A binder for this site on dienelactone hydrolase from Actinomycetota faced a mixed chemical problem. The surface presented tryptophan rings and aliphatic side chains, which favor burial, alongside charged groups and backbone atoms, which give up water at a cost unless they find polar partners.

Target sequence: MATVVLLHSALGLTRHVHDWADALRGDGHRVETPDMFGGETFHDLDTAVAFADGEGGPPAFTRPVIAQVRDIDGPVIYAGFSLGACVAQLLAMRREHAAGAVLMSGLVAPDWLDGEAWPDGLPAQLHRAAGDDWVSDEEAAALLAFTDGACEEFVYPGDGHLFGFEGWPEYDDDASHRMFERVSDFLGELD

Starting minibinder, 63 residues: GLELLKKLFNQFLDAVDDEDYELVQELFAEMKEEKKIALAENDDKAVRVPIHKVMGMVHVAIN

A model of the two together, with the target as the first chain:
């Protein structure tokens, strides 16, 4: 049984991420939710981005995600939202125990990754809203080509960024439920 | 500018994997300065948004 590492957005480890983890656990998945921000959370995206960019927030006791996941026995599926999706991608590409990646509203474009290749046959999903300003069509197309068919893309209507976060202004109930089902089914196939 | 920032980012990722935290700190300081140059040289959102995403990841890795 693979362990899912579910990485939070730039808002920090908020209730939205815990709710996703609990729902995935309800479907029978083993889920860990590392806190990259040492307990810090934010109520608005502008403040959260400033903190993540190193310009706005107080120092946080955030350990490297590597230290939090190195002792997990067995295969790991790295999943995440926004900032957490970017981190999940990098961990999935670099950790030997990686069994898959789930990238929700975030990716690292291949032109930032000098000489690095997608691990042979590593399955992945990319989920994004069609008009999400943080994930362009060009970046998504580049990632799909880079993964050589290992990554499947799912595009949802609208231009929300955190559309899977119930209670967040961008929440889209239909898109969120479709994304959850696709993610849960994907995780079940990798067990 | 942007090309040097990309090079520093890859060196940063390797330094993190090597657990060379002295080099990680040095590279972070260089990346902060290079970010300013890259943003000053580029007005395009398609260039600026990825720069902010990368700096966010680098900041998390240091803390």
């Amino acid at each position: 049984m693979a362990t899912v590492v579910l990485l939070h957005s730039a808002l920090g480890l908020t209730r939205h991420v815990h709710d996703w983890a609990d729902a995935l656990r309800g479907d029978g998945h083993r889920v860990e939710t590392p806190d990259m921000f040492g307990g810090e959370t934010f109520h608005d995206l502008d403040t959260a981005v400033a903190f993540a960019d190193g310009e706005g927030g107080p120092p946080a006791f955030t350990r490297p995600v590597i230290a939090q996941v190195r002792d997990i026995d067995g295969p790991v599926i790295y999943a995440g939202f926004s900032l957490g999706a970017c981190v999940a991608q990098l961990l999935a590409m670099r950790r030997e125990h990686a069994a898959g990646a789930v990238l929700m509203s975030g990716l690292v474009a291949p032109d930032w990754l000098d000489g690095e290749a997608w691990p042979d046959g590593l399955p992945a999903q990319l989920h994004r809203a069609a008009g999400d300003d943080w994930v362009s069509d060009e970046e998504a197309a580049a990632l799909l080509a880079f993964t050589d068919g290992a990554c499947e893309e799912f595009v949802y209507p609208g231009d929300g960024h955190l559309f899977g976060f119930e209670g967040w202004p961008e929440y889209d109930d239909d898109a969120s439920h479709r994304m959850f089902e696709r993610v849960s089914d994907f995780l079940g196939e990798l067990d | 500018g942007l090309e040097l920032l990309k090079k520093l980012f890859n060196q940063f990722l390797d330094a993190v994997d090597d657990e060379d935290y002295e080099l990680v700190q040095e590279l972070f300081a260089e990346m902060k300065e290079e970010k300013k140059i890259a943003l000053a040289e580029n007005d395009d959102k398609a260039v600026r948004v990825p720069i902010h995403k990368v700096m966010g990841m680098v900041h998390v890795a240091i803390n």

Every gain, loss and unchanged result described here, like every structure, was estimated by computation rather than measured.

The first round introduced Ala61Leu in the binder's third helix, where alanine only grazed target Pro64. The variant outperformed the starting design in silico and became the parent sequence. Leucine rested against target Ile66, suggesting that the longer side chain buried nonpolar surface beyond a methyl group's reach. Elsewhere, binder His59 gained contact with target Phe51, while binder Lys35 lost its salt bridge to target Asp53.

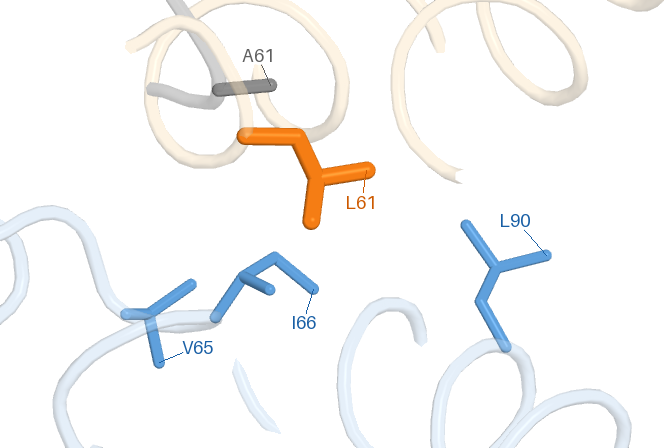
Ala61Leu, with the old side chain in gray, the new one in orange, and target Val65, Ile66 and Leu90 in blue. These views use one predicted model apiece and draw its polar contacts as dashes; the discussion ignores those that don't recur across predictions.

One helical turn away, Met57Val replaced a methionine that lay against target Cys86, Leu90 and Val108. Predicted binding was stronger, and the mutation was kept. Valine still touched Cys86 but exchanged the other partners for target Val87. A compact side chain may have fitted this patch more easily, with less flexibility to surrender on binding.

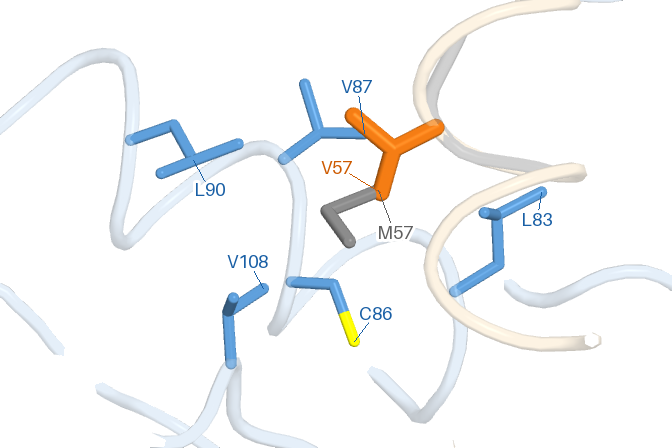
Met57Val with target Leu83, Cys86, Val87, Leu90 and Val108.

Leu4Lys, in the first helix, changed a leucine with no lasting target contact. The effect on predicted binding was neutral, and the parent sequence stood. Lysine found no partner either, consistent with a position outside the interface.

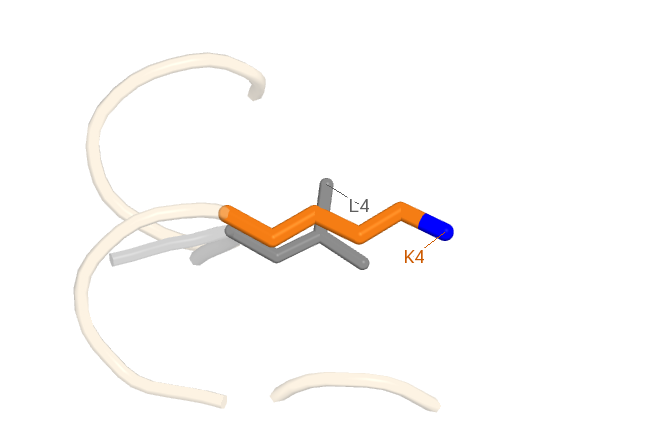
Leu4Lys, with no target residue near enough to be drawn.

The next round tested Val16Met, at a first-helix valine that leaned on target Ile66. This variant underperformed in silico by a wide margin and was dropped. Methionine held no steady contact, and the binder shifted, bringing its His52 against target Asp53. The longer side chain probably could not be accommodated where valine had sat.

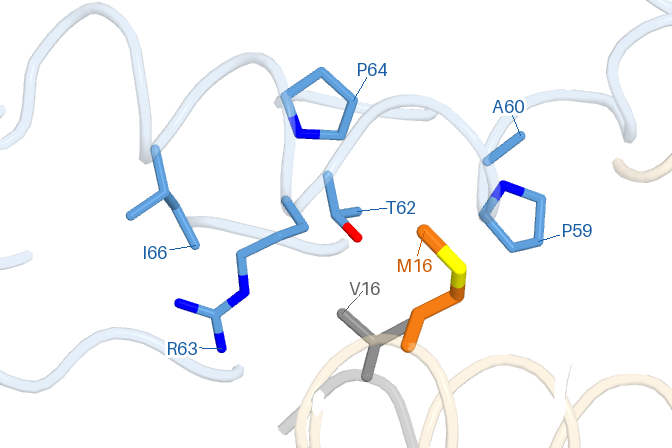
Val16Met with target Pro59, Ala60, Thr62, Arg63, Pro64 and Ile66.

Ile62Ala trimmed a residue at the end of the third helix that had no persistent target partner. The mutation gave stronger predicted binding and joined Leu61 and Val57 in the parent sequence. Alanine also stayed clear of the target, although binder Asp17 now pressed against target Arg94. The local contacts did not explain the gain; alanine's greater preference for helices was one possible contribution.

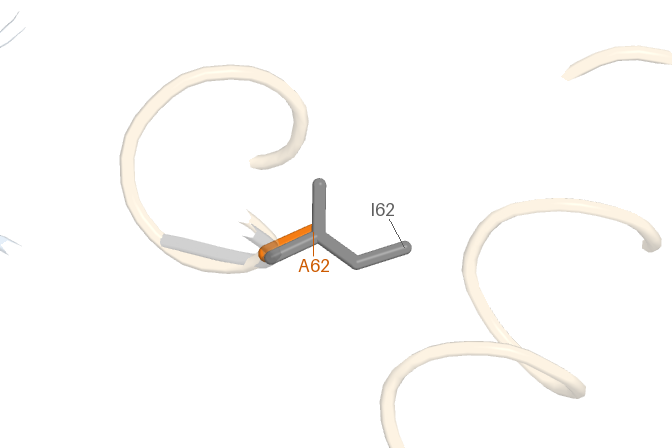
Ile62Ala, with no target residue within drawing distance.

Ile51Arg placed a charge in the third helix, where isoleucine had lain against target Trp112. Predicted binding was far weaker, so isoleucine stayed. Arginine made no stable contact, and the binder adopted a different pose. Ile51 belonged to a largely nonpolar cluster around the tryptophan, which a strongly hydrated guanidinium group probably disrupted.

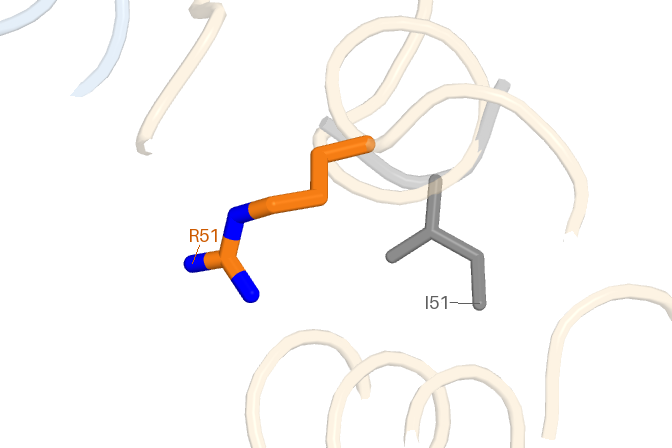
Ile51Arg, with the old binder laid onto the new pose and no target residue close enough to show.

Lys53Arg altered a third-helix lysine that touched target Cys86 and Trp134, hydrogen-bonded to the backbone of Leu107 and Trp134, and formed a salt bridge with Glu139. The variant greatly underperformed the parent sequence in silico and was set aside. Arginine preserved the polar interactions and the Cys86 contact but no longer packed against Trp134, and binder Leu13 lost its backbone hydrogen bond to target Arg94. These modest changes hardly accounted for so large a penalty, though the bulkier end group may have fitted poorly.

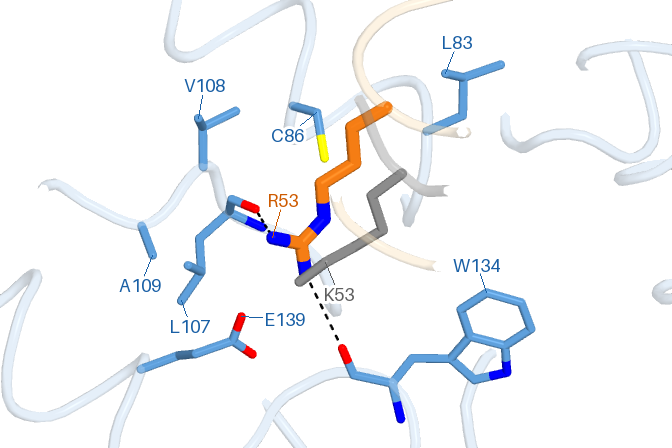
Lys53Arg among target residues including Cys86, Leu107, Trp134 and Glu139.

Gly56Val added a side chain where the third helix only brushed target Ala52, Asp53 and Leu83. Predicted binding stayed about the same, and glycine was retained. Valine made contact with Ala52 and Leu83, and binder Glu19 and Tyr21 gained packing elsewhere. However, binder Lys53 and His59 lost hydrogen bonds to the backbone of target Leu107 and Phe51, respectively, so gains and losses may have cancelled.

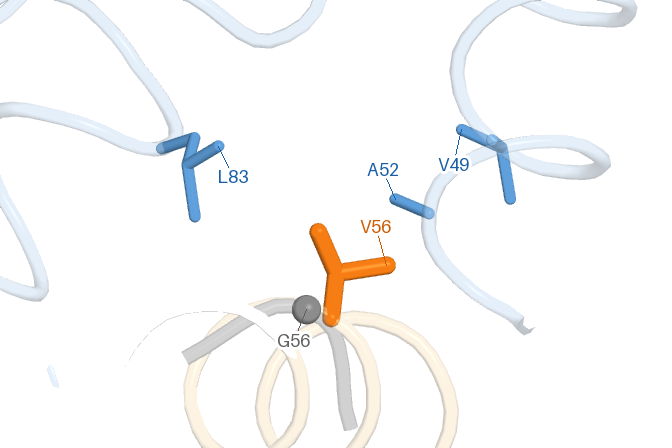
Gly56Val with target Val49, Ala52 and Leu83.

In the same helix, Val54Ile lengthened a side chain that met target Trp112. The variant matched the parent sequence in silico and was not adopted. Isoleucine kept Trp112 and reached target Val108, while binder Lys53 parted from target Cys86 and binder Leu13 lost its hydrogen bond. There appeared to be room for another carbon, but no net reward.

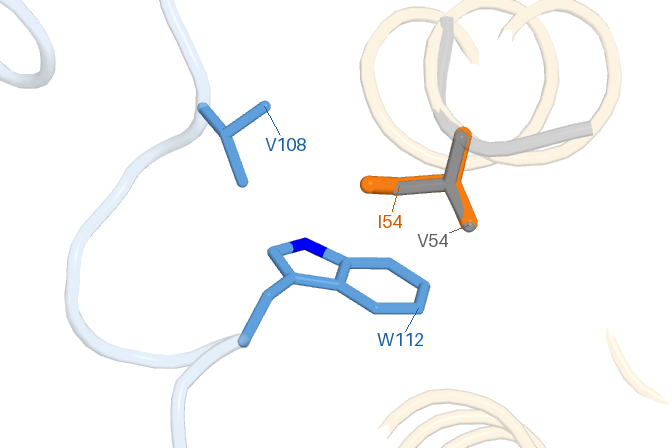
Val54Ile with target Val108 and Trp112.

His52Glu exchanged a third-helix histidine that hydrogen-bonded to target Asp53. Little changed in predicted binding, and histidine remained. Glutamate only skimmed target Val49, Asp53 and Trp134. The original hydrogen bond was probably worth little, as is common where water competes for the same groups.

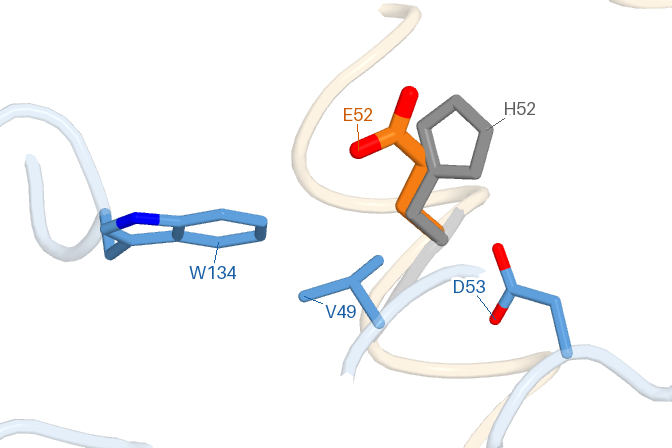
His52Glu with target Val49, Asp53 and Trp134.

Back in the first helix, Asp17Gln removed the charge from a residue that lay against target Arg94 and formed a salt bridge with it. The computed effect was neutral, leaving the parent sequence in place. Glutamine made only glancing contact with Arg94. Binder Asp14 also paired with that arginine, which may have made the charge at position 17 dispensable.

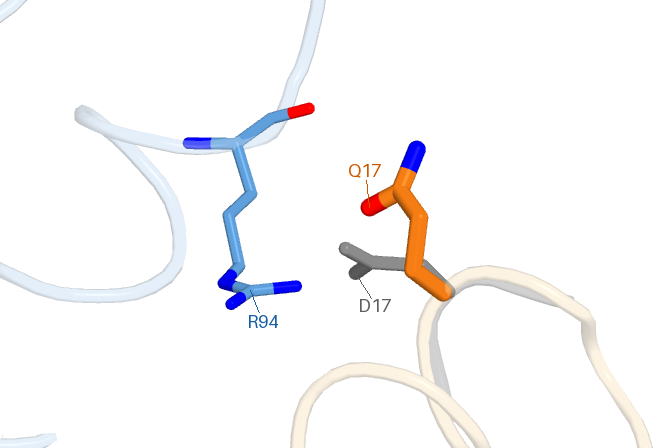
Asp17Gln with target Arg94.

Leu13Ile moved the branch point of a first-helix leucine that nestled against target Leu90 and Arg94 and hydrogen-bonded to the latter through its backbone. Predicted binding became much weaker, and leucine was kept. The variant could not be placed on the target with confidence, so its contacts were unknown. One plausible reading was that the site depended on leucine's shape, which an isomer branched next to the backbone could not reproduce.

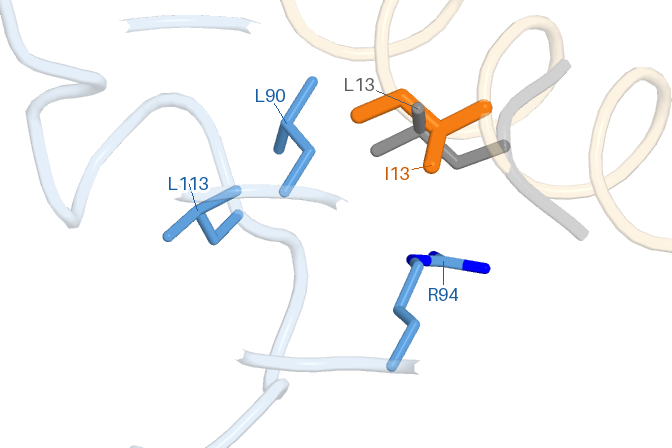
Leu13Ile with target Leu90, Arg94 and Leu113.

Lys6Arg concerned a first-helix lysine that paired with target Asp111 and lay along Trp112. The variant performed on a par with the parent sequence in silico and was not carried forward. Arginine reproduced both interactions, suggesting that either long, positively charged side chain could serve.

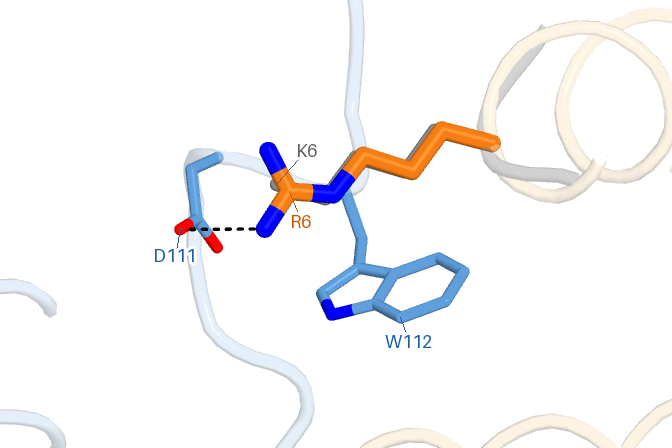
Lys6Arg with target Asp111 and Trp112.

Lys53Asn returned to the binder lysine that engaged target Cys86, Leu107, Trp134 and Glu139. Predicted binding was essentially unchanged, and lysine stayed. Asparagine kept only the Cys86 contact; binder His52 gained contact with target Val49, while binder Leu13 and Asp17 loosened their hold on target Arg94. Since arginine had retained the polar network and fared far worse, avoiding excess bulk seemed to matter more here than preserving those bonds.

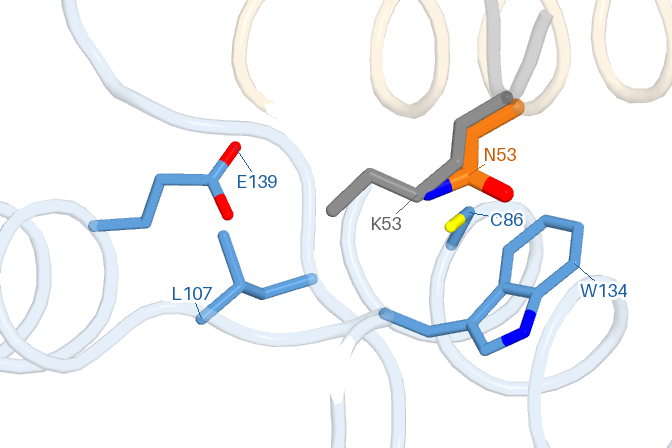
Lys53Asn with target Cys86, Leu107, Trp134 and Glu139.

His52Lys revisited the binder histidine bonded to target Asp53. The variant underperformed in silico and was discarded. Lysine found no steady partner despite the nearby acid. Binder Leu13 and Val16 lost their packing against target Arg94 and Ile66, binder Lys35 lost its salt bridge to target Glu55, and binder Asp14 approached the like charge of target Glu116. Because glutamate had forfeited the same hydrogen bond without penalty, these distant disturbances were the likelier cause.

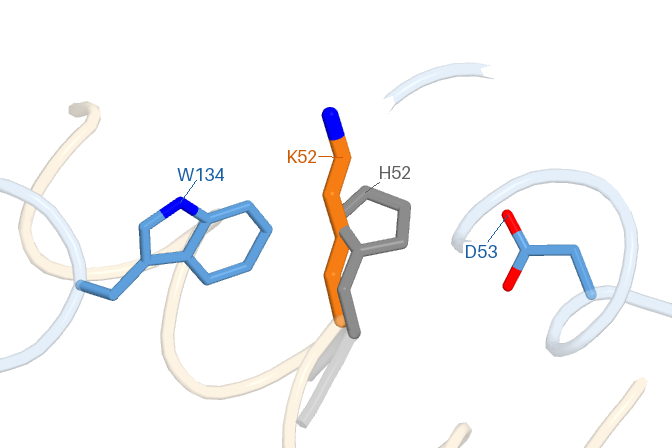
His52Lys with target Asp53 and Trp134.

The best design overall combined Met57Val, Ala61Leu and Ile62Ala. It far outperformed the starting sequence in silico, and its interface was predicted with confidence.

Final sequence: GLELLKKLFNQFLDAVDDEDYELVQELFAEMKEEKKIALAENDDKAVRVPIHKVMGVVHVLAN

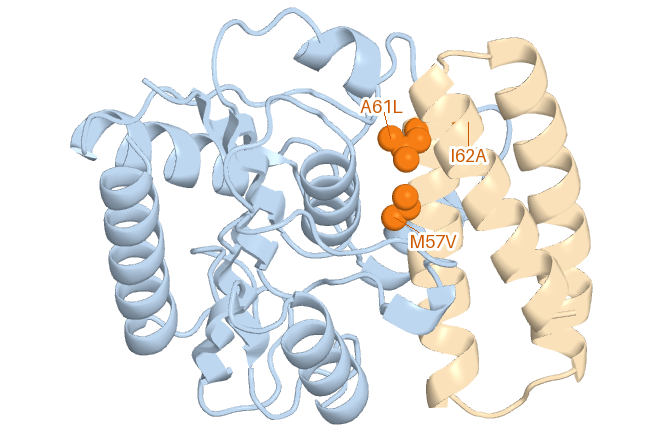
The final complex, with the target in pale blue, the binder in pale orange, and the side chains that differ from the start as orange spheres.

Taken together, the predictions favored closely fitted nonpolar side chains on the binder's first and third helices. Binder Leu2, Leu5, Phe9, Pro50, Ile51 and Val54 surrounded target Trp112. Leucine at binder position 13 suited target Leu90 and Arg94, a compact valine at 57 suited target Cys86 and Val87, and valine at 16 with leucine at 61 covered target Ile66. Away from the target, alanine was preferred to isoleucine at 62.

Binder Asn10 and His59 supplied hydrogen bonds to the target backbone and Asp14 a salt bridge, though none was varied. Other polar positions allowed some latitude: lysine or arginine at 6, aspartate or glutamine at 17, histidine or glutamate at 52, and lysine or asparagine at 53. Extra bulk at 54 or 56 brought no computed benefit. The predictions disfavored isoleucine at 13, methionine at 16, arginine at 51 or 53, and lysine at 52, indicating that even a conservative replacement had to suit the shape of its site.